Researcher: A methionine sits on a helix at the binding site of our target, an FAD-dependent oxidoreductase from an Actinomycetes bacterium. We start with a 63-residue minibinder.

Target: MFIAGGIGITVFRCMLRYIADEQLQYRVTLVYSNRDRESAAFLDELIELEQVNANLQLVLTMTNDPAWDGESRRIDAELLRDHLGDELQSFTHLIAGPPAMVDGVVGTLHAVGVPEEQLRPSRFSGY

Starting binder: RKSVEEIIELLKEVIGSEDDVEAMVNLLENYIEILEEDEGRPVSEEKIKRLYKDALEDYKEAQ

Predicted starting complex, target first:
């Protein structure tokens, strides 16, 4: 599972392109959190990629965008369980974004029983 | 043609934040490890270089 905020999305976007280019059959759930739609880099490209790739699931959450009618929650245990269910326990989680988001997600995943070895955080500067 | 180390040095030259370079390298290394486990074989050096190069390009675009 990929969990992205801010500039951290840049690496995940290239990773998803690699999967498509190599025709790999990996199931990936990308949880991408932004303040609003305007701050979400690559949003339209990611939506298009999900439409052509049955193995990709996008969970897009905008925490401060009144015009956005999708997810609006912070990434917490309820959001992750609602979208991934029991699969949370089986995924290796790549987590990239601002330090506060990464620390919060790691704590959430650890609290729901994901082993530390399945958590791979990368802390980008506070974008 | 370039080694992975040479591409990482290029990341340092282009990306103005050493913390972001370290974060990008860490994330890509973890990704490559997962790919190798799933495929049961090493990811070629050419494909690794492409991943780093593409990640740099996407980082620059998102700036």

How do they meet?

Modeller: Binder helices 2 and 3 cover that methionine, target M15, and its surroundings. All structures and binding effects here come from computation, with nothing measured.

Researcher: The first round mutates the binder with L27F, Y31H, E33R and I34L. What happens?

Modeller: Predicted affinity is lower, so the start remains the running best. On helix 2, F27 loses a backbone hydrogen bond to target S122, while H31 and L34 touch less of the target. R33 replaces a salt bridge to target R120 with likely repulsion.

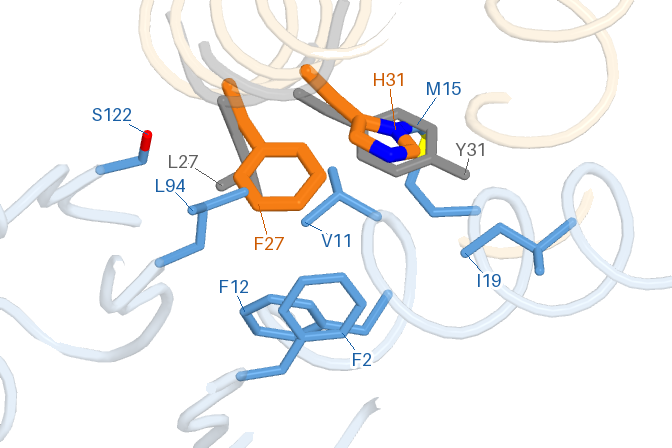
L27F and Y31H, with old side chains gray, new ones orange, and target residues including M15 and S122 blue. Each close-up shows one of several predicted models, with close polar atoms joined by dashes; a bond that most other predictions lack is treated as absent in the text.

Researcher: What about D20L, L27Q, A55L and D58S?

Modeller: Predicted affinity is higher, making this the running best. L20 trades hydrogen bonds to target S125 for packing on Y127, keeping F124. Q27 hydrogen-bonds to the target backbone at I95 and R120, which leucine's side chain cannot do. On helix 3, L55 reaches target T10 and V11, and S58 holds target R13 by a hydrogen bond instead of a salt bridge. No single mutation can claim the gain.

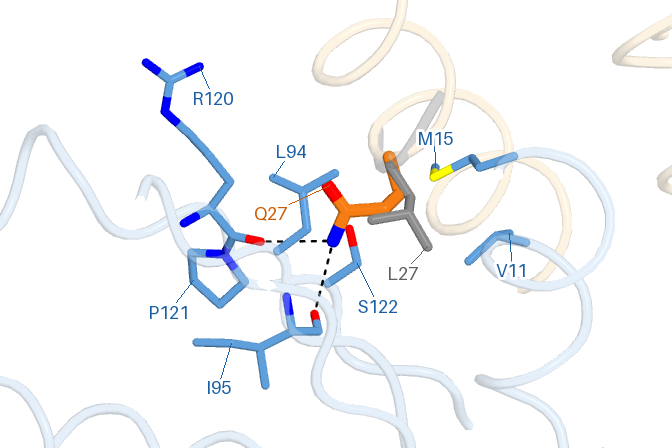
L27Q beside target I95, R120 and S122.

Researcher: Next, L35I, Y59K and E61H?

Modeller: They lower predicted affinity. I35 loses target Y26, K59 only grazes target I7 where tyrosine packed, and H61 gives up the salt bridge to target R13.

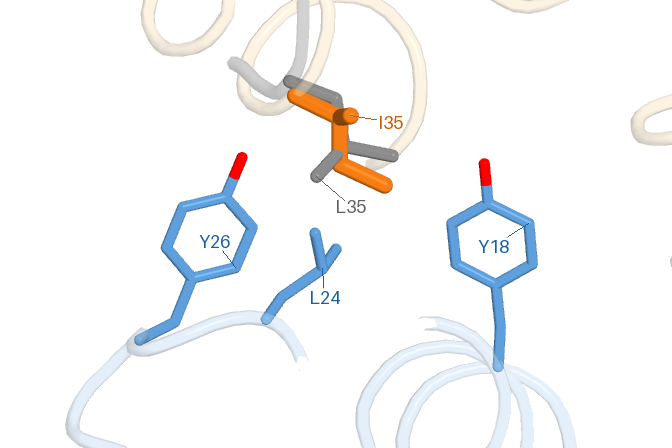
L35I with target Y18, L24 and Y26.

Researcher: And S17N, Y31S and E39N?

Modeller: Predicted affinity rises, and all three carry forward. In a binder loop, N17 hydrogen-bonds to the target backbone at S125 and G126. N39 loses a hydrogen bond to target Y26, and S31 touches only M15. Binder I32 now also packs on M15, so a smaller residue 31 may let the helix settle closer.

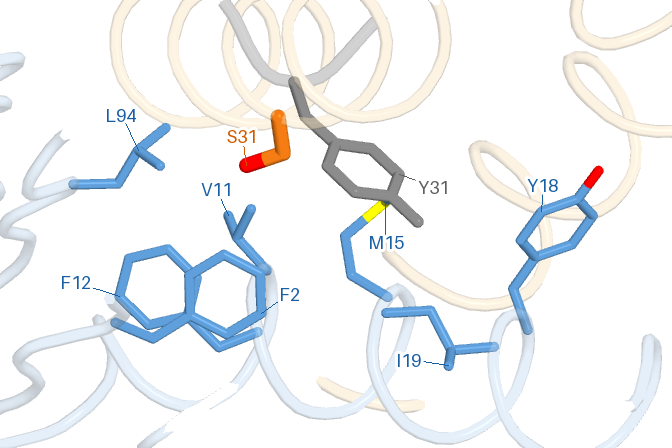
Y31S near target M15, Y18 and I19.

Researcher: How do S31F, D38P, R41G and V43L fare?

Modeller: The result is lower predicted affinity. F31 reaches target Y18 and I19, but binder I32 loses M15. P38 drops the hydrogen bond to target Y26 and may distort helix 2. In the following loop, G41 makes no steady contact and L43 only brushes target Y18.

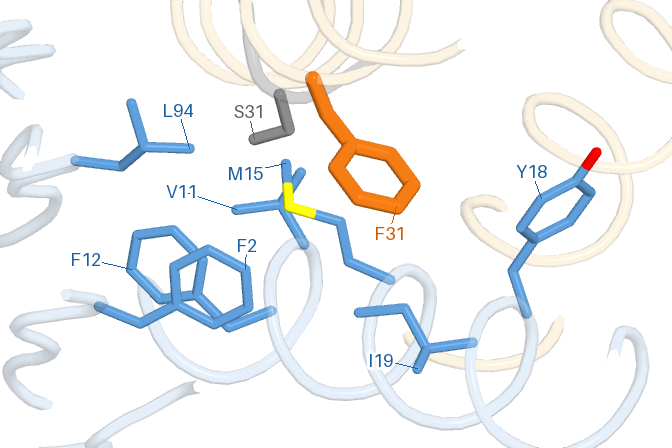
S31F against target M15, Y18 and I19.

Researcher: Then N30I, N39F and S58E?

Modeller: Predicted affinity falls. Yet I30 packs on target R120, F39 on target L24 and Y26, and E58 forms salt bridges with target R13 and R17. Losses elsewhere, including binder A23's backbone hydrogen bond to target S122, may outweigh these gains.

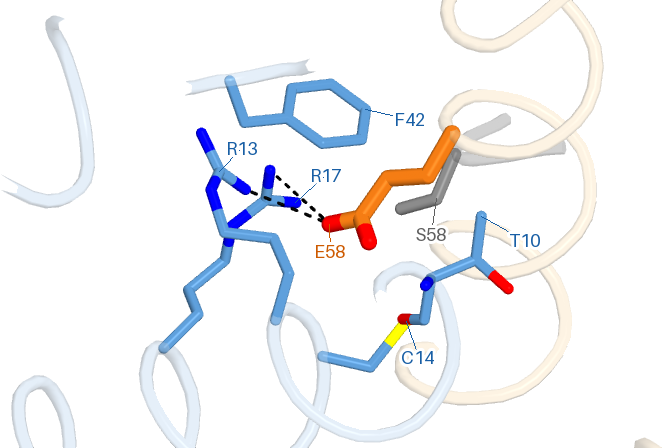
S58E with target R13, R17 and F42.

Researcher: What do K47I, L51M and A62Q do?

Modeller: This helix 3 trio has lower predicted affinity. I47 cannot keep the salt bridge to target E22, and M51 loses target C14. Q62's new hydrogen bond to the target's G6 backbone apparently does not compensate.

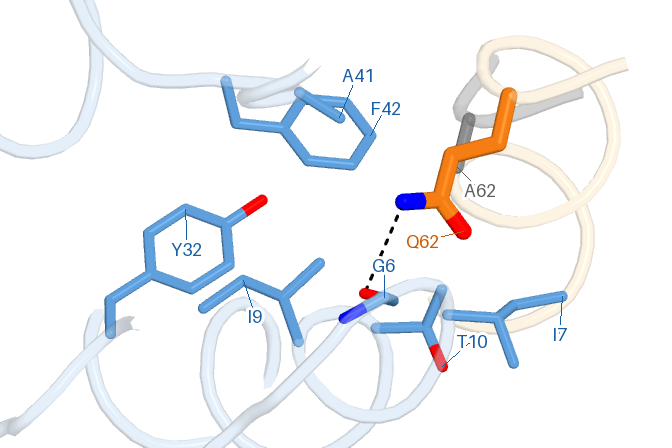
A62Q near target G6, I7 and F42.

Researcher: Suppose we make Q27R, S31K, L55M and E61I.

Modeller: Predicted affinity is far lower, with no reliable bound structure. Q27 and S31 sat against largely nonpolar target residues such as V11 and M15, where long, charged side chains may fit poorly.

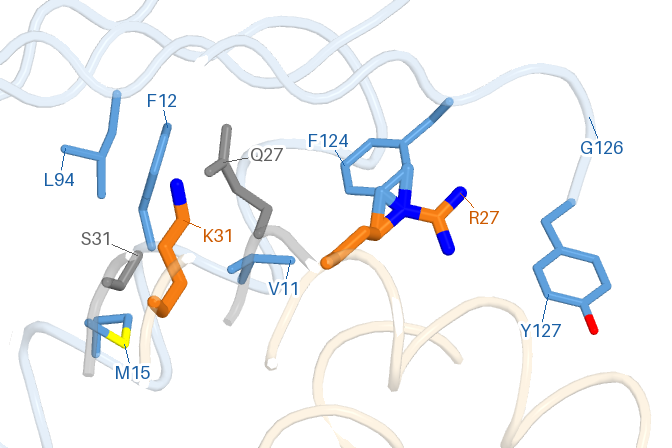
Q27R and S31K with target V11, F12 and M15.

Researcher: And K47N, L51M and L55M?

Modeller: Predicted affinity is essentially unchanged, and the running best stays. M51 again loses target C14, while M55 keeps target T10 and V11. N47 lacks the salt bridge to target E22, suggesting that it is dispensable.

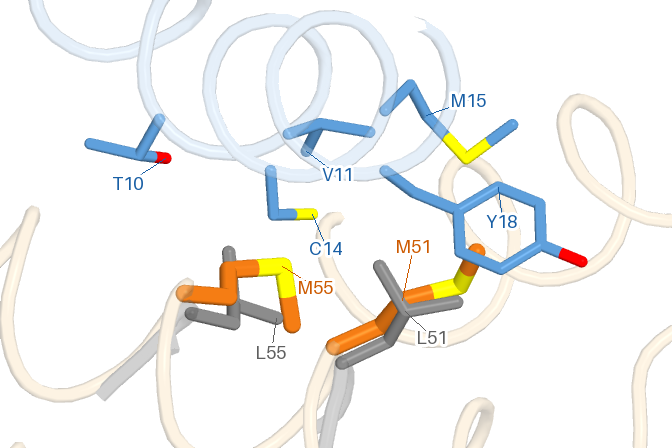
L51M and L55M along target V11, C14 and Y18.

Researcher: What follows from Q27H, L35Q, E61P and A62G?

Modeller: Much lower predicted affinity, and an uncertain placement. Histidine may not reproduce Q27's bonds to the target backbone, and Q35 puts a polar group where leucine covered target M15, Y18, L24 and Y26. Proline and glycine could also fray helix 3.

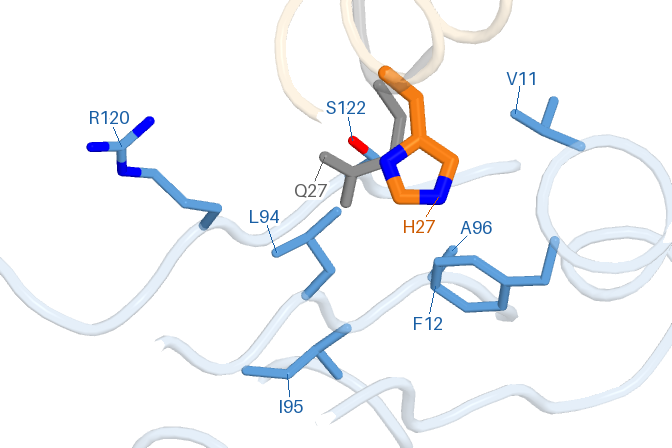
Q27H beside target I95, R120 and S122.

Researcher: How about S31H, I32V, L51F and E61N?

Modeller: Predicted affinity drops. H31 adds target I19 and N61 keeps target F42, but V32, F51 and the unmutated L35 all lose target M15. Uncovering that methionine is a plausible cause.

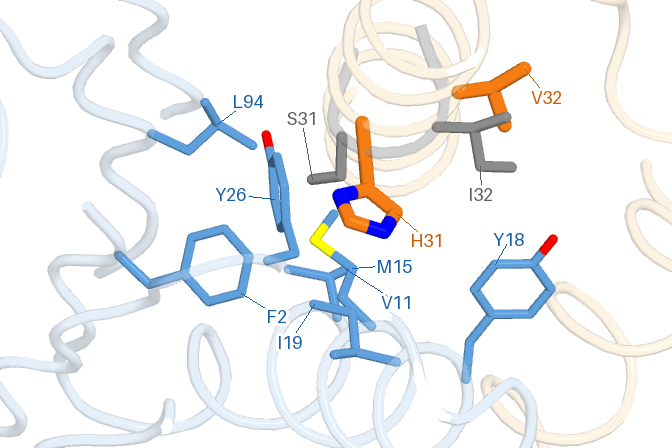
S31H and I32V around target M15 and I19.

Researcher: Now K2P, L10R and Y52H?

Modeller: These raise predicted affinity and join the running best. They lie in the binder's opening loop, helix 1 and helix 3, without steady target contact before or after, so contacts do not explain the gain.

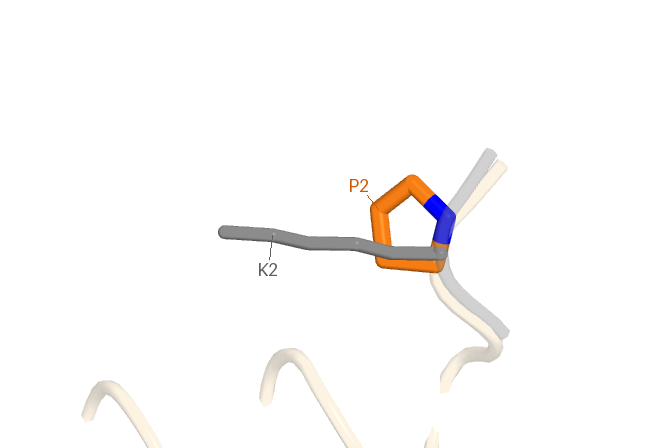
K2P, with no target residue close enough to show.

Researcher: And E6Q, E18P, E37K and D54G?

Modeller: Predicted affinity is higher again, so these stay too. Only position 54 even grazes the target, at C14, and some helix 3 contacts disappear. The mutations remove four negative charges, but the contacts offer no explanation.

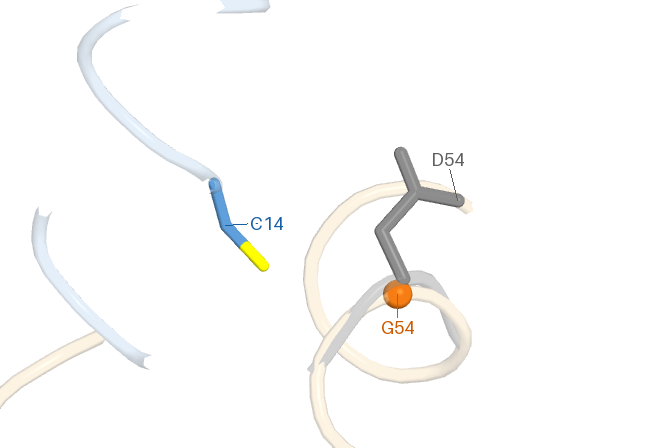
D54G near target C14.

Researcher: What of I34S, D38E, G54R and Q63N?

Modeller: Together they give lower predicted affinity. S34 exchanges packing on target T92 for a hydrogen bond to target Y26, while the longer E38 loses its own bond to Y26. R54 gains a salt bridge to target D21, apparently too little to compensate.

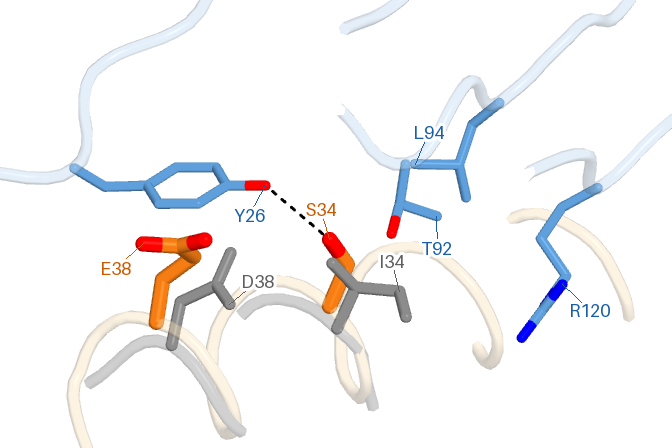
I34S and D38E with target Y26 and T92.

Researcher: Next come V21A, V43L and K60I.

Modeller: Predicted affinity goes down. L43 packs on target Y18 as valine did, and the other two have no steady contact. The cost may be indirect, since binder I32 loses target M15 and binder L51 loses target C14.

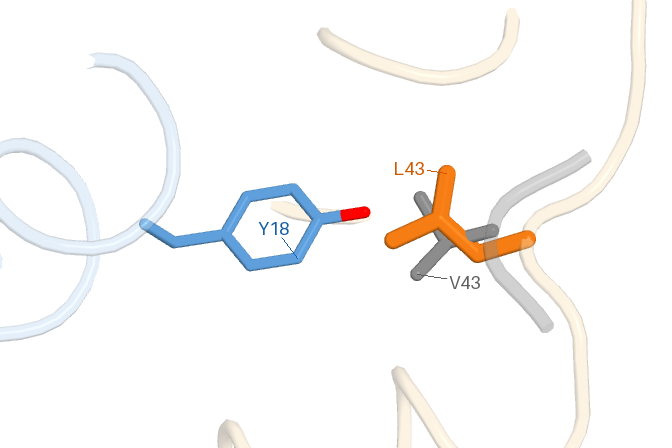
V43L beside target Y18.

Researcher: What happens with L20A, A23I, N30V and L55I?

Modeller: Predicted affinity falls sharply, leaving no trustworthy complex. Alanine probably cannot span target F124 and Y127 as L20 did, and I23 may crowd the close backbone approach to target S122.

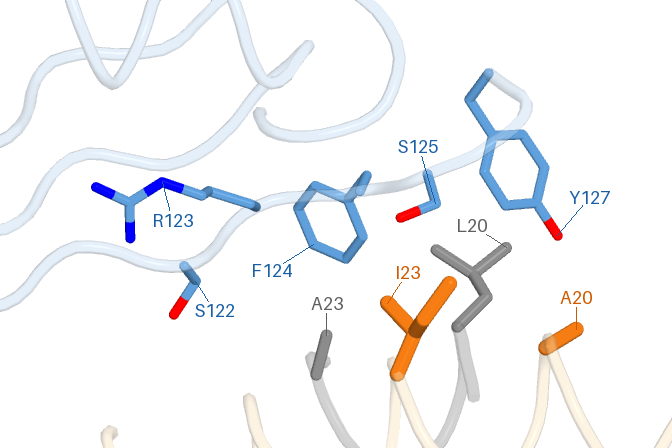
A23I and L20A near target S122, F124 and Y127.

Researcher: And L20F, L28Q, V43I and Y59M?

Modeller: Far lower predicted affinity here too, with the binding mode unresolved. F20 may be too bulky beside target F124 and Y127, while Q28 makes a nonpolar contact with target V11 and M15 polar.

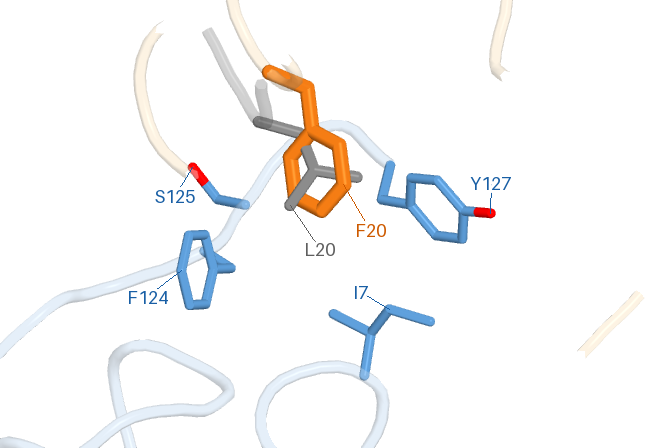
L20F with target F124 and Y127.

Researcher: How do L20T, L51Y and G54S compare?

Modeller: Predicted affinity is much lower, again without a dependable structure. T20 offers the target's aromatic pair less nonpolar surface, and Y51 may not fit where leucine met target C14, M15 and Y18.

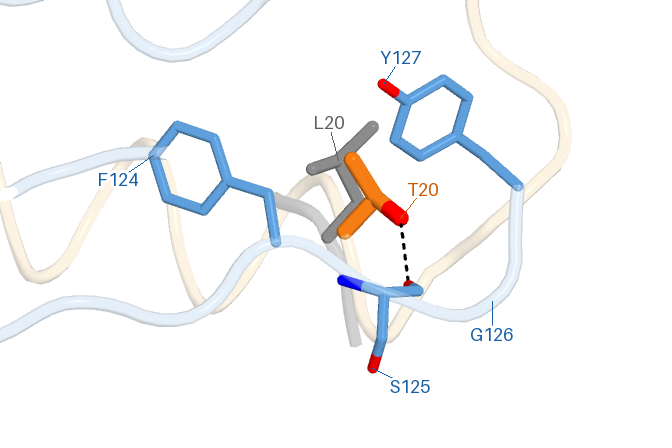
L20T near target F124 and Y127.

Researcher: What about N17S, Q27N, L35A and S58T?

Modeller: They bring a large drop in predicted affinity. S17 loses the target's G126 backbone. N27, one carbon shorter than glutamine, no longer bonds to target I95 and R120, and A35 gives up nearly all of leucine's packing. T58 keeps the hydrogen bond to target R13.

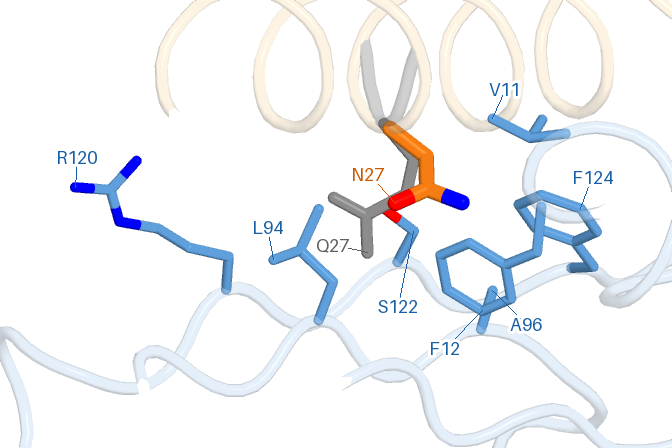
Q27N among target V11, F12, R120 and S122.

Researcher: Which design is best overall?

Modeller: The one combining rounds 2, 4, 12 and 13, with a confidently modelled interface and far higher predicted affinity than the start.

Final binder: RPSVEQIIERLKEVIGNPDLVEAMVNQLENSIEILEKDNGRPVSEEKIKRLHKGLLESYKEAQ

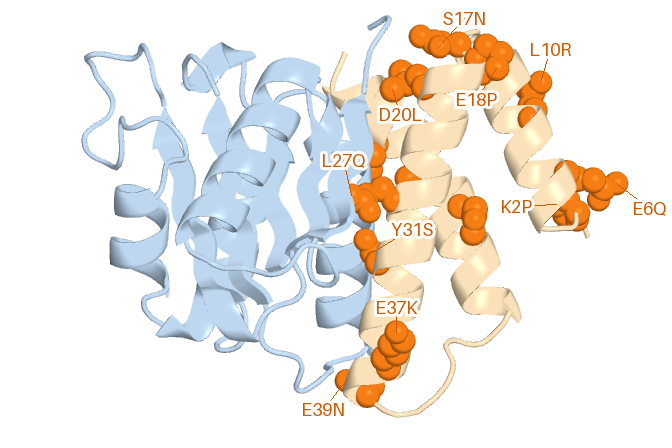
The final complex, with the target pale blue, the binder pale orange and side chains that differ from the start as orange spheres.

Researcher: So what does this target want?

Modeller: Mutations came in groups, so individual preferences are inferences. The predictions favor glutamine at binder position 27, long enough to reach the target backbone at I95 and R120, and asparagine at 17 for the G126 backbone. They favor leucine at 20 against target F124 and Y127, with a small alanine at 23 near S122.

Around target V11, M15 and Y18, they favor aliphatic side chains at binder positions 28, 32, 35, 51 and 55, with a small serine at 31. At the edges, binder D38 bonds to target Y26, and binder S58 to target R13.

They argue against bulk at 31, shorter, aromatic or charged replacements at 27, polar residues at 28 or 35, and trading away packing on target M15 for extra peripheral contacts.